The surface covered by this binder is mostly β-sheet, with a few adjoining loop residues and a helical arginine at its rim. It belongs to a pyridoxamine 5'-phosphate oxidase family protein from Actinomycetes.

Target sequence: MRHLATLTTLNTNGSPHVVPVGFTFDQPTLTARVITSGGSVKARNAAREGARAALCQVDGARWLTLSGQIRVLTDTEAVADAENRYARRYRIPKVNPQRVVLIMDVVKMMGRSA

Starting binder, 72 residues: QLSIAERFVEWAMSILGAGPEVDEEEEEEESEEDAEIAESLASAVSSEGEVELDARQLRYLIRRLRRRLRRQ

Predicted complex (target, then binder):
Amino acid sequence: MRHLATLTTLNTNGSPHVVPVGFTFDQPTLTARVITSGGSVKARNAAREGARAALCQVDGARWLTLSGQIRVLTDTEAVADAENRYARRYRIPKVNPQRVVLIMDVVKMMGRSA
Amino acid sequence: QLSIAERFVEWAMSILGAGPEVDEEEEEEESEEDAEIAESLASAVSSEGEVELDARQLRYLIRRLRRRLRRQ
Repeated sequence: MRHLATLTTLNTNGSPHVVPVGFTFDQPTLTARVITSGGSVKARNAAREGARAALCQVDGARWLTLSGQIRVLTDTEAVADAENRYARRYRIPKVNPQRVVLIMDVVKMMGRSA
Repeated sequence: QLSIAERFVEWAMSILGAGPEVDEEEEEEESEEDAEIAESLASAVSSEGEVELDARQLRYLIRRLRRRLRRQ
């Protein structure tokens, strides 16, 4: 089973919201995707104009963090694409009519591999 | 310090399930901008071995990794 990551988003007052998520990364576009319910706190945080976020994945002593701007996609094709990407990395997700995609445009990658 | 950043990106792409794709797109030859980015990588690695890359540096290192893979 692949490791989950933490997703940090910012609440309205600027405080961090941190929860575990699965995510996928698209190398050609430098984008990361999280599927979630549209009413969730992470989705509401991501929907605000100018929202920023970070995804951190730890693998023992090695780790990486992706950070950048985050936004919400709700169209059927984007959700289906994200679900297919999720399924390739993790498992087929349960049916969820309220599912949206959080997409992060990665502007920074940091971490340690040795 | 370039080899530390290169090894980090190689590991990161592997763990993300997004290893360098062979034959997705032909990469352009290195530009003058690429030379500037390559020089900047010396400061991308901390004394403790942590790597921090902006999007330009990351794209550059991914392109270098793709080129190495194509030559194998």

The binder laid its first helix across target F23, F25, L64 and M109, paired a short strand with the target's V107–G111 stretch, and rested its third helix against target Q27 and L30. All structures and binding outcomes here were computed, not measured.

## Round 1: E6D, I15S

In the first helix, E6 had no lasting target contact, while the I15 backbone hydrogen-bonded to target R89. Scoring the pair suggested better predicted binding, and both were kept. S15 retained that bond and added one to target Q57, while D6 stayed clear. A small hydroxyl may suit this polar rim, though serine was never tested alone.

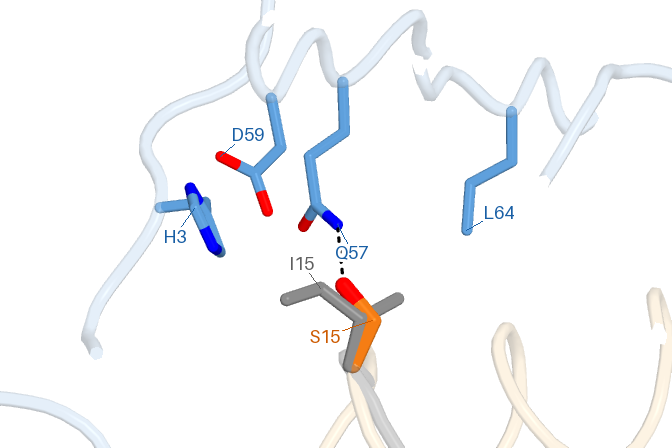
I15S near target H3, Q57, D59 and L64, with the old side chain gray, the new one orange and target residues blue. Each close-up shows one of several predicted models, with close polar atoms joined by dashes; the text counts only contacts that most of the models share.

## Round 2: V51Q

V51, in the binder's strand, paired backbone to backbone with target G111. Glutamine placed the design far below the running best in predicted binding. The backbone bond survived, so the contacts do not explain the drop. Valine's β-branched side chain may help hold the strand in shape.

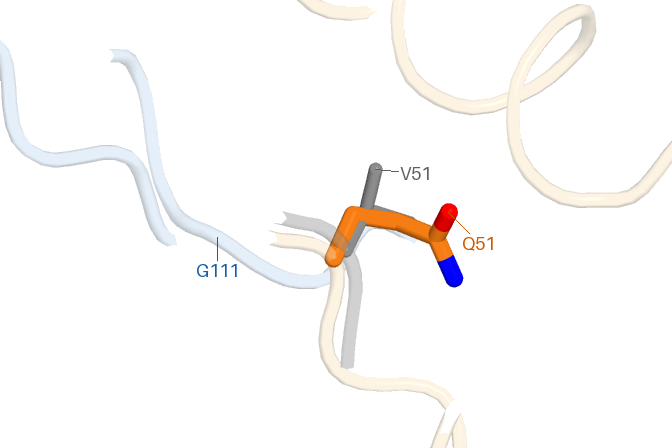
V51Q beside target G111.

## Round 3: I4T, E25N, A35K

These binder positions, in the first helix, a loop and the second helix respectively, had no persistent target contacts. The variant was predicted to bind more tightly, and all three changes were carried forward. The new residues also stayed off the target, leaving the gain unexplained.

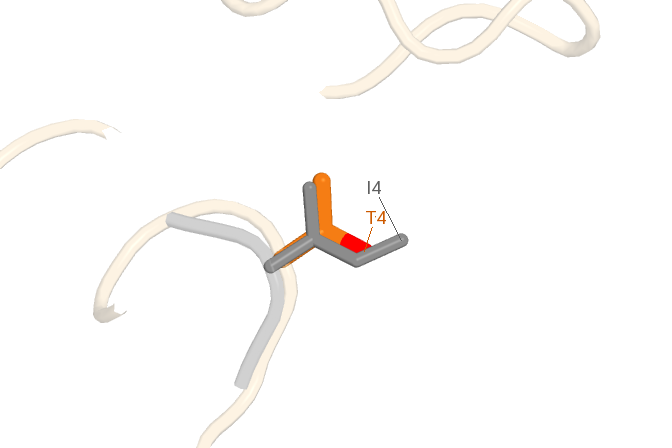
I4T, with no target residue close enough to draw.

## Round 4: W11I, A18N

W11 in the first helix lay against target R62, W63, L64 and S113, and loop residue A18 touched target F25. This variant was a weaker predicted binder than the running best. I11 lost W63 and L64, while the N18 backbone bonded to target Q27, which binder M13 also touched. Isoleucine probably cannot span the indole's footprint, though N18 may share the blame.

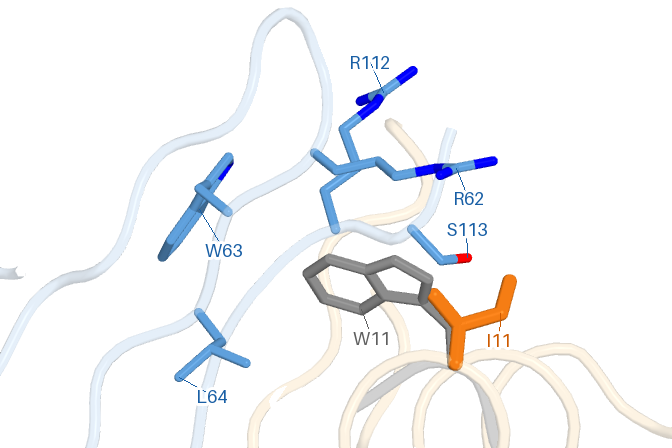
W11I among target R62, W63, L64, R112 and S113.

## Round 5: M13L, E48R, E52I

Helical M13 touched target F25 and M109, and the backbone of loop residue E48 bonded to target R112. In the strand, E52 contacted target K108 and M110, forming a salt bridge with the lysine. Swapping in all three left predicted binding about the same, and none was kept. L13 shifted to Q27, R48 only grazed R112, and I52 kept its packing without the salt bridge. Those lost interactions seem dispensable, unless the changes offset one another.

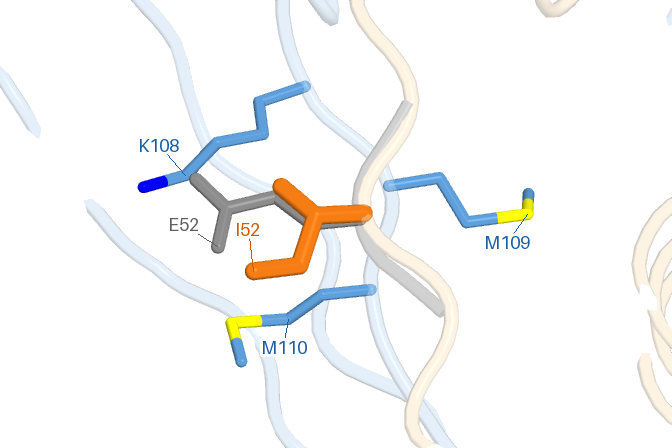
E52I beside target K108, M109 and M110.

## Round 6: G19M

G19, in the loop after the first helix, had no regular contact with the target. Methionine made the design a better predicted binder and was kept. M19 stayed off the target too, but neighbouring A18 now touched target Q27. Replacing a flexible glycine may have steadied the loop.

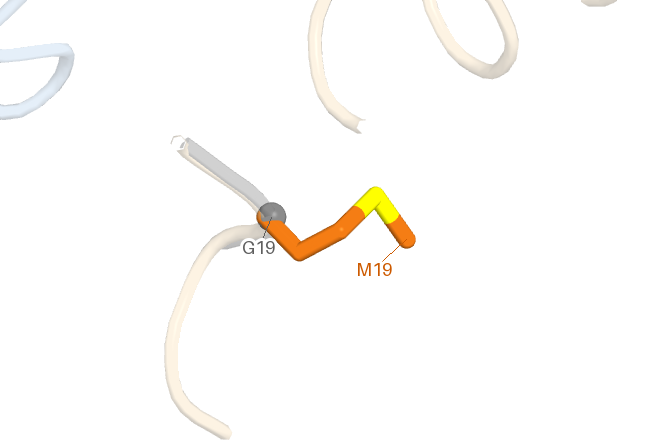
G19M, with no target residue within drawing range.

## Round 7: V51E, L53K

These strand residues paired through their backbones with target G111 and M109 respectively. Scoring suggested far poorer predicted binding, and the variant could not be placed reliably on the target. Charged side chains may destabilize this strand, and round 2 had already shown position 51 to be sensitive.

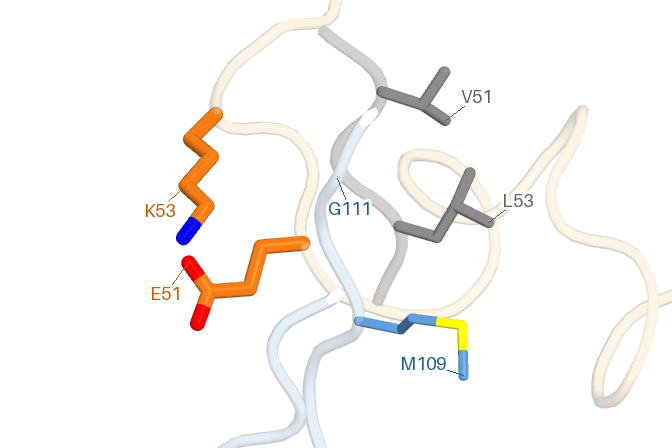
V51E and L53K laid onto the earlier design's pose, beside target M109 and G111.

## Round 8: A12L, E48P

Helical A12 just brushed target L64 and M109, as loop residue E48 now did R112. The pair fell below the running best in predicted binding. L12 pressed against L64 and M109, and the P48 backbone bonded to R112, but binder F8 lost all three partners. Leucine may have crowded out the phenylalanine, although proline's effect was not separated.

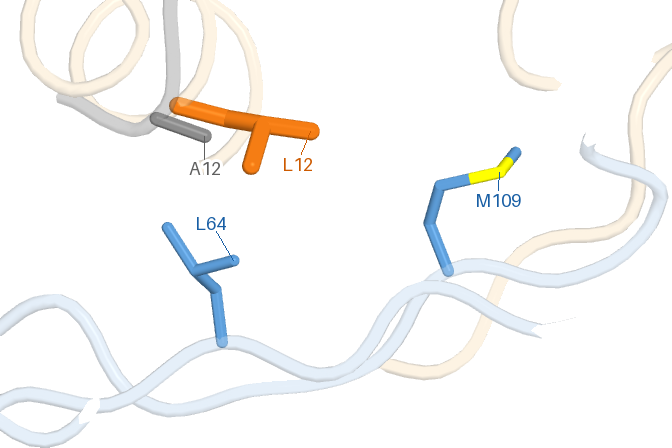
A12L against target L64 and M109.

## Round 9: M13E, E50A

M13 rested on target F25 and M109, and E50, just before the strand, on target W63. The variant was expected to bind less tightly than the running best. E13 turned to hydrogen-bond with Q27, A50 only skimmed G111 and R112, and binder A18 regained F25. A charge beside the hydrophobic patch or the loss of W63 could each be responsible.

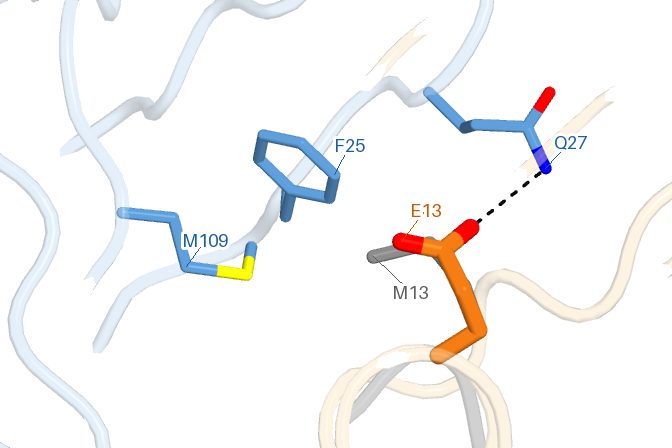
M13E near target F25, Q27 and M109.

## Round 10: E36A

E36, in the second helix, did not engage the target. The variant was about equally effective in the prediction and was not retained. A36 was likewise uninvolved, consistent with a position outside the interface.

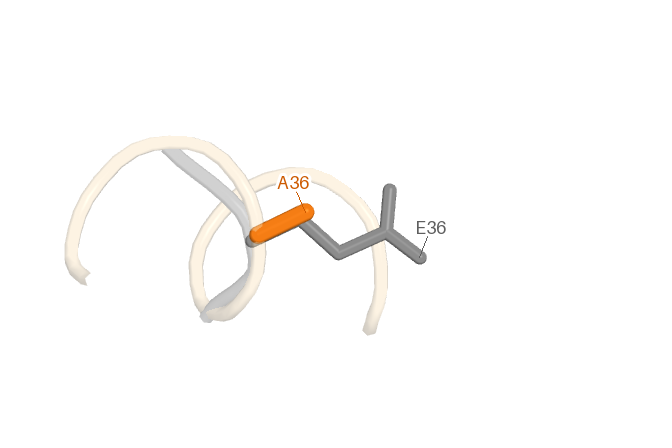
E36A, with no target residue near enough to show.

## Round 11: E50D

Loop residue E50 lay against target W63. Swapping in aspartate left predicted binding essentially unchanged, so glutamate stayed. D50 exchanged W63 for a salt bridge with target R112, and the binder's E48 backbone bonded to that arginine again. The trade appears to have been even.

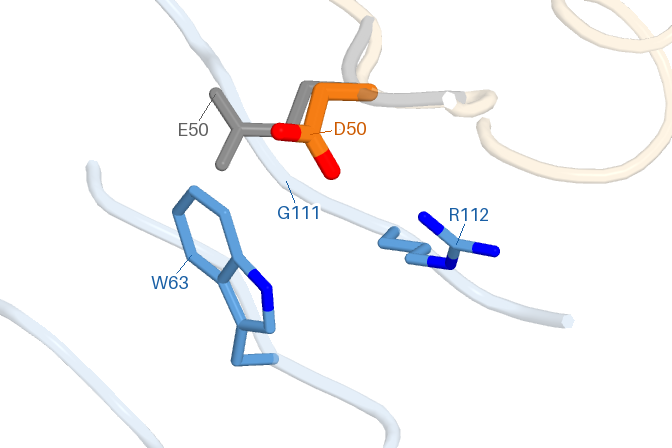
E50D near target W63, G111 and R112.

## Round 12: M13N, L16D, E50V

In the first helix, M13 touched target F25 and M109, and L16 sat against target F23, F25 and L64. Loop residue E50 contacted target W63. Together the changes made a far poorer predicted binder. N13 moved to Q27, D16 gave up the hydrophobic cluster for a backbone bond to R89, and V50 touched W63 and R112. Putting a carboxylate against a nonpolar patch is the likeliest cause, though it was not isolated.

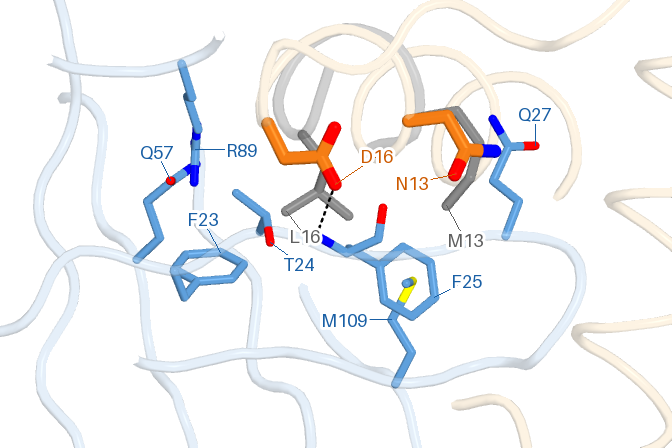
L16D and M13N near target F23, F25, Q27, R89 and M109.

## Round 13: F8L, E21R, L58E

F8 in the first helix covered target L64 and M109 through R112, and loop residue E21 grazed target Q27. L58 in the third helix met target L30 and M109. Scoring suggested far weaker predicted binding, with no dependable binding arrangement. I suspect the charge introduced at hydrophobic position 58, but the other changes could have contributed.

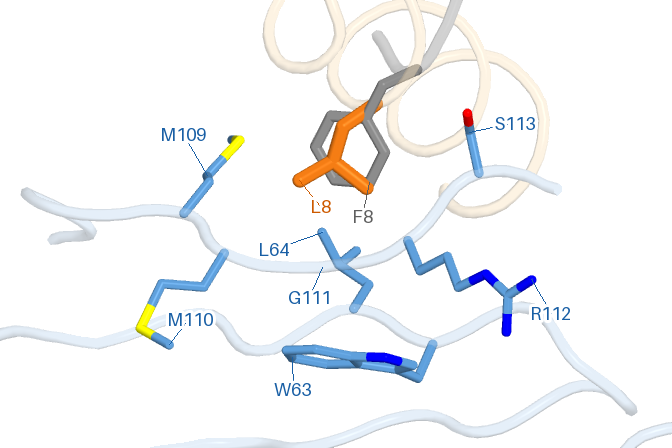
F8L among target W63, L64 and M109 through S113.

## Round 14: F8M

F8 again started against target L64 and M109 through R112. Methionine placed the design level with the running best in predicted binding and was not adopted. M8 lost L64 and M110 but reached S113, while binder M13 left M109 and A18 left Q27. A flexible hydrophobe apparently can replace the ring.

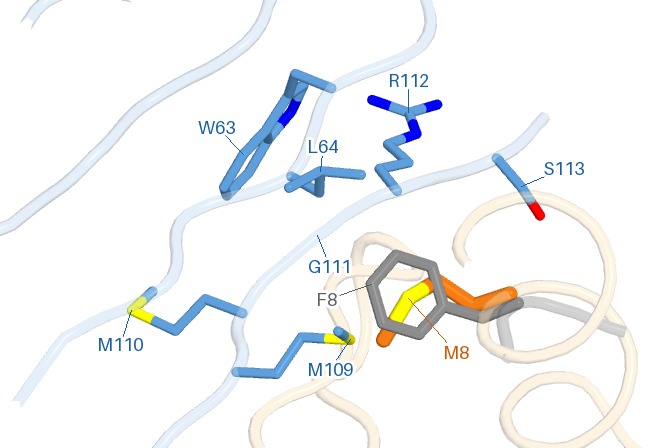
F8M near target W63, L64 and M109 through S113.

## Round 15: L16I

L16 occupied the target patch formed by F23, F25 and L64. The isoleucine variant was expected to bind about as well, and leucine stayed. I16 kept the same partners, while binder A18 moved from Q27 to F25 and E48 bonded to R112. Matching size and hydrophobicity probably sufficed.

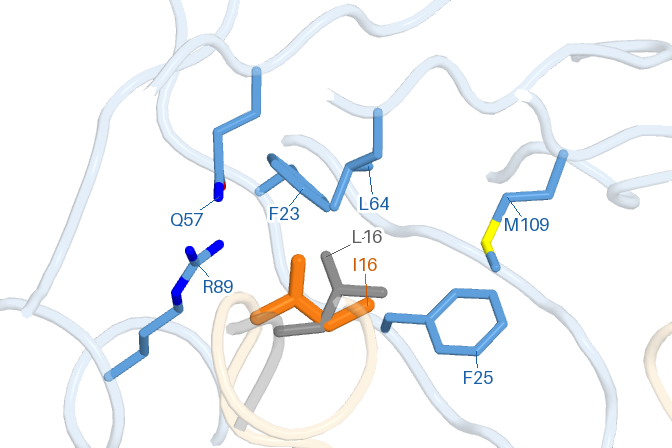
L16I against target F23, F25 and L64.

## Round 16: L16Y

The same leucine, against target F23, F25 and L64, became tyrosine. This variant was a weaker predicted binder. Y16 kept those partners and extended to R89, so lost contacts were not the cause. Its larger, hydroxyl-tipped ring may fit less comfortably.

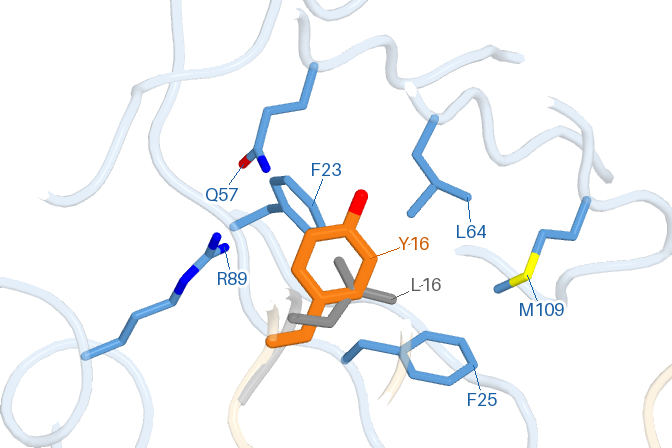
Y16 replacing leucine among target F23, F25, L64 and R89.

## Round 17: R7K, A12R, I62F

In the first helix, R7 brushed target S113, and A12 brushed target L64 and M109. I62 in the third helix touched target Q27. Swapping in all three left a far weaker predicted binder. K7 lost contact, R12 met L64 and bonded to the W63 backbone, and F62 added L30. Meanwhile binder F8 lost L64 and M110, and W11 lost W63. As in round 8, bulk at position 12 may have displaced its neighbours, though it never changed alone.

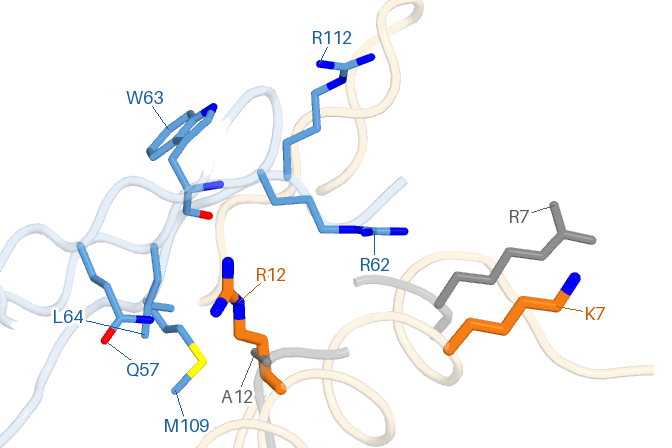
A12R and R7K near target R62, W63, L64, M109 and R112.

## The overall best and what the target wants

The best design came from round 6 and carried I4T, E6D, I15S, G19M, E25N and A35K. Its predicted binding was far better than the start's, with a confidently modelled interface.

Final sequence: QLSTADRFVEWAMSSLGAMPEVDENEEEEESEEDKEIAESLASAVSSEGEVELDARQLRYLIRRLRRRLRRQ

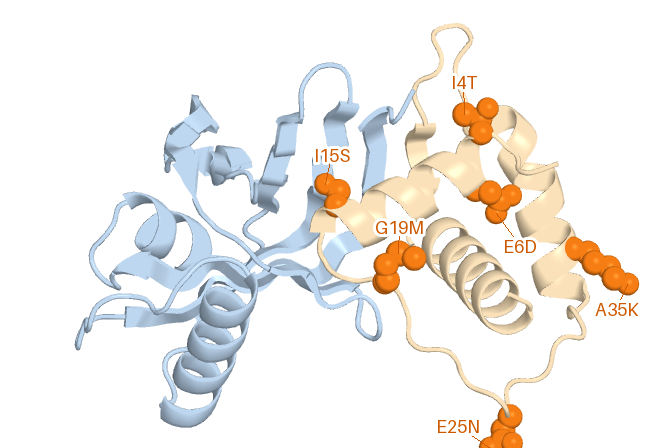
The final complex, with the target pale blue, the binder pale orange and side chains differing from the start as orange spheres.

The predictions favored a hydrophobic first helix over target F23, F25, L64 and M109: phenylalanine or methionine at binder position 8, and leucine or isoleucine at 16. Evidence from combined changes also pointed to tryptophan at 11, alanine at 12, a nonpolar residue at 13, and serine at 15 facing target Q57.

They also favored keeping binder V51 and L53 in the strand paired with target G111 and M109, and L58 against target L30 and M109, although only valine's replacement was tested alone. Position 50 accepted either acid, and methionine outperformed glycine at 19 without touching the target. On these predictions, the things to avoid are bulk at 12, tyrosine at 16, and polar or charged replacements at 16, 51, 53 and 58.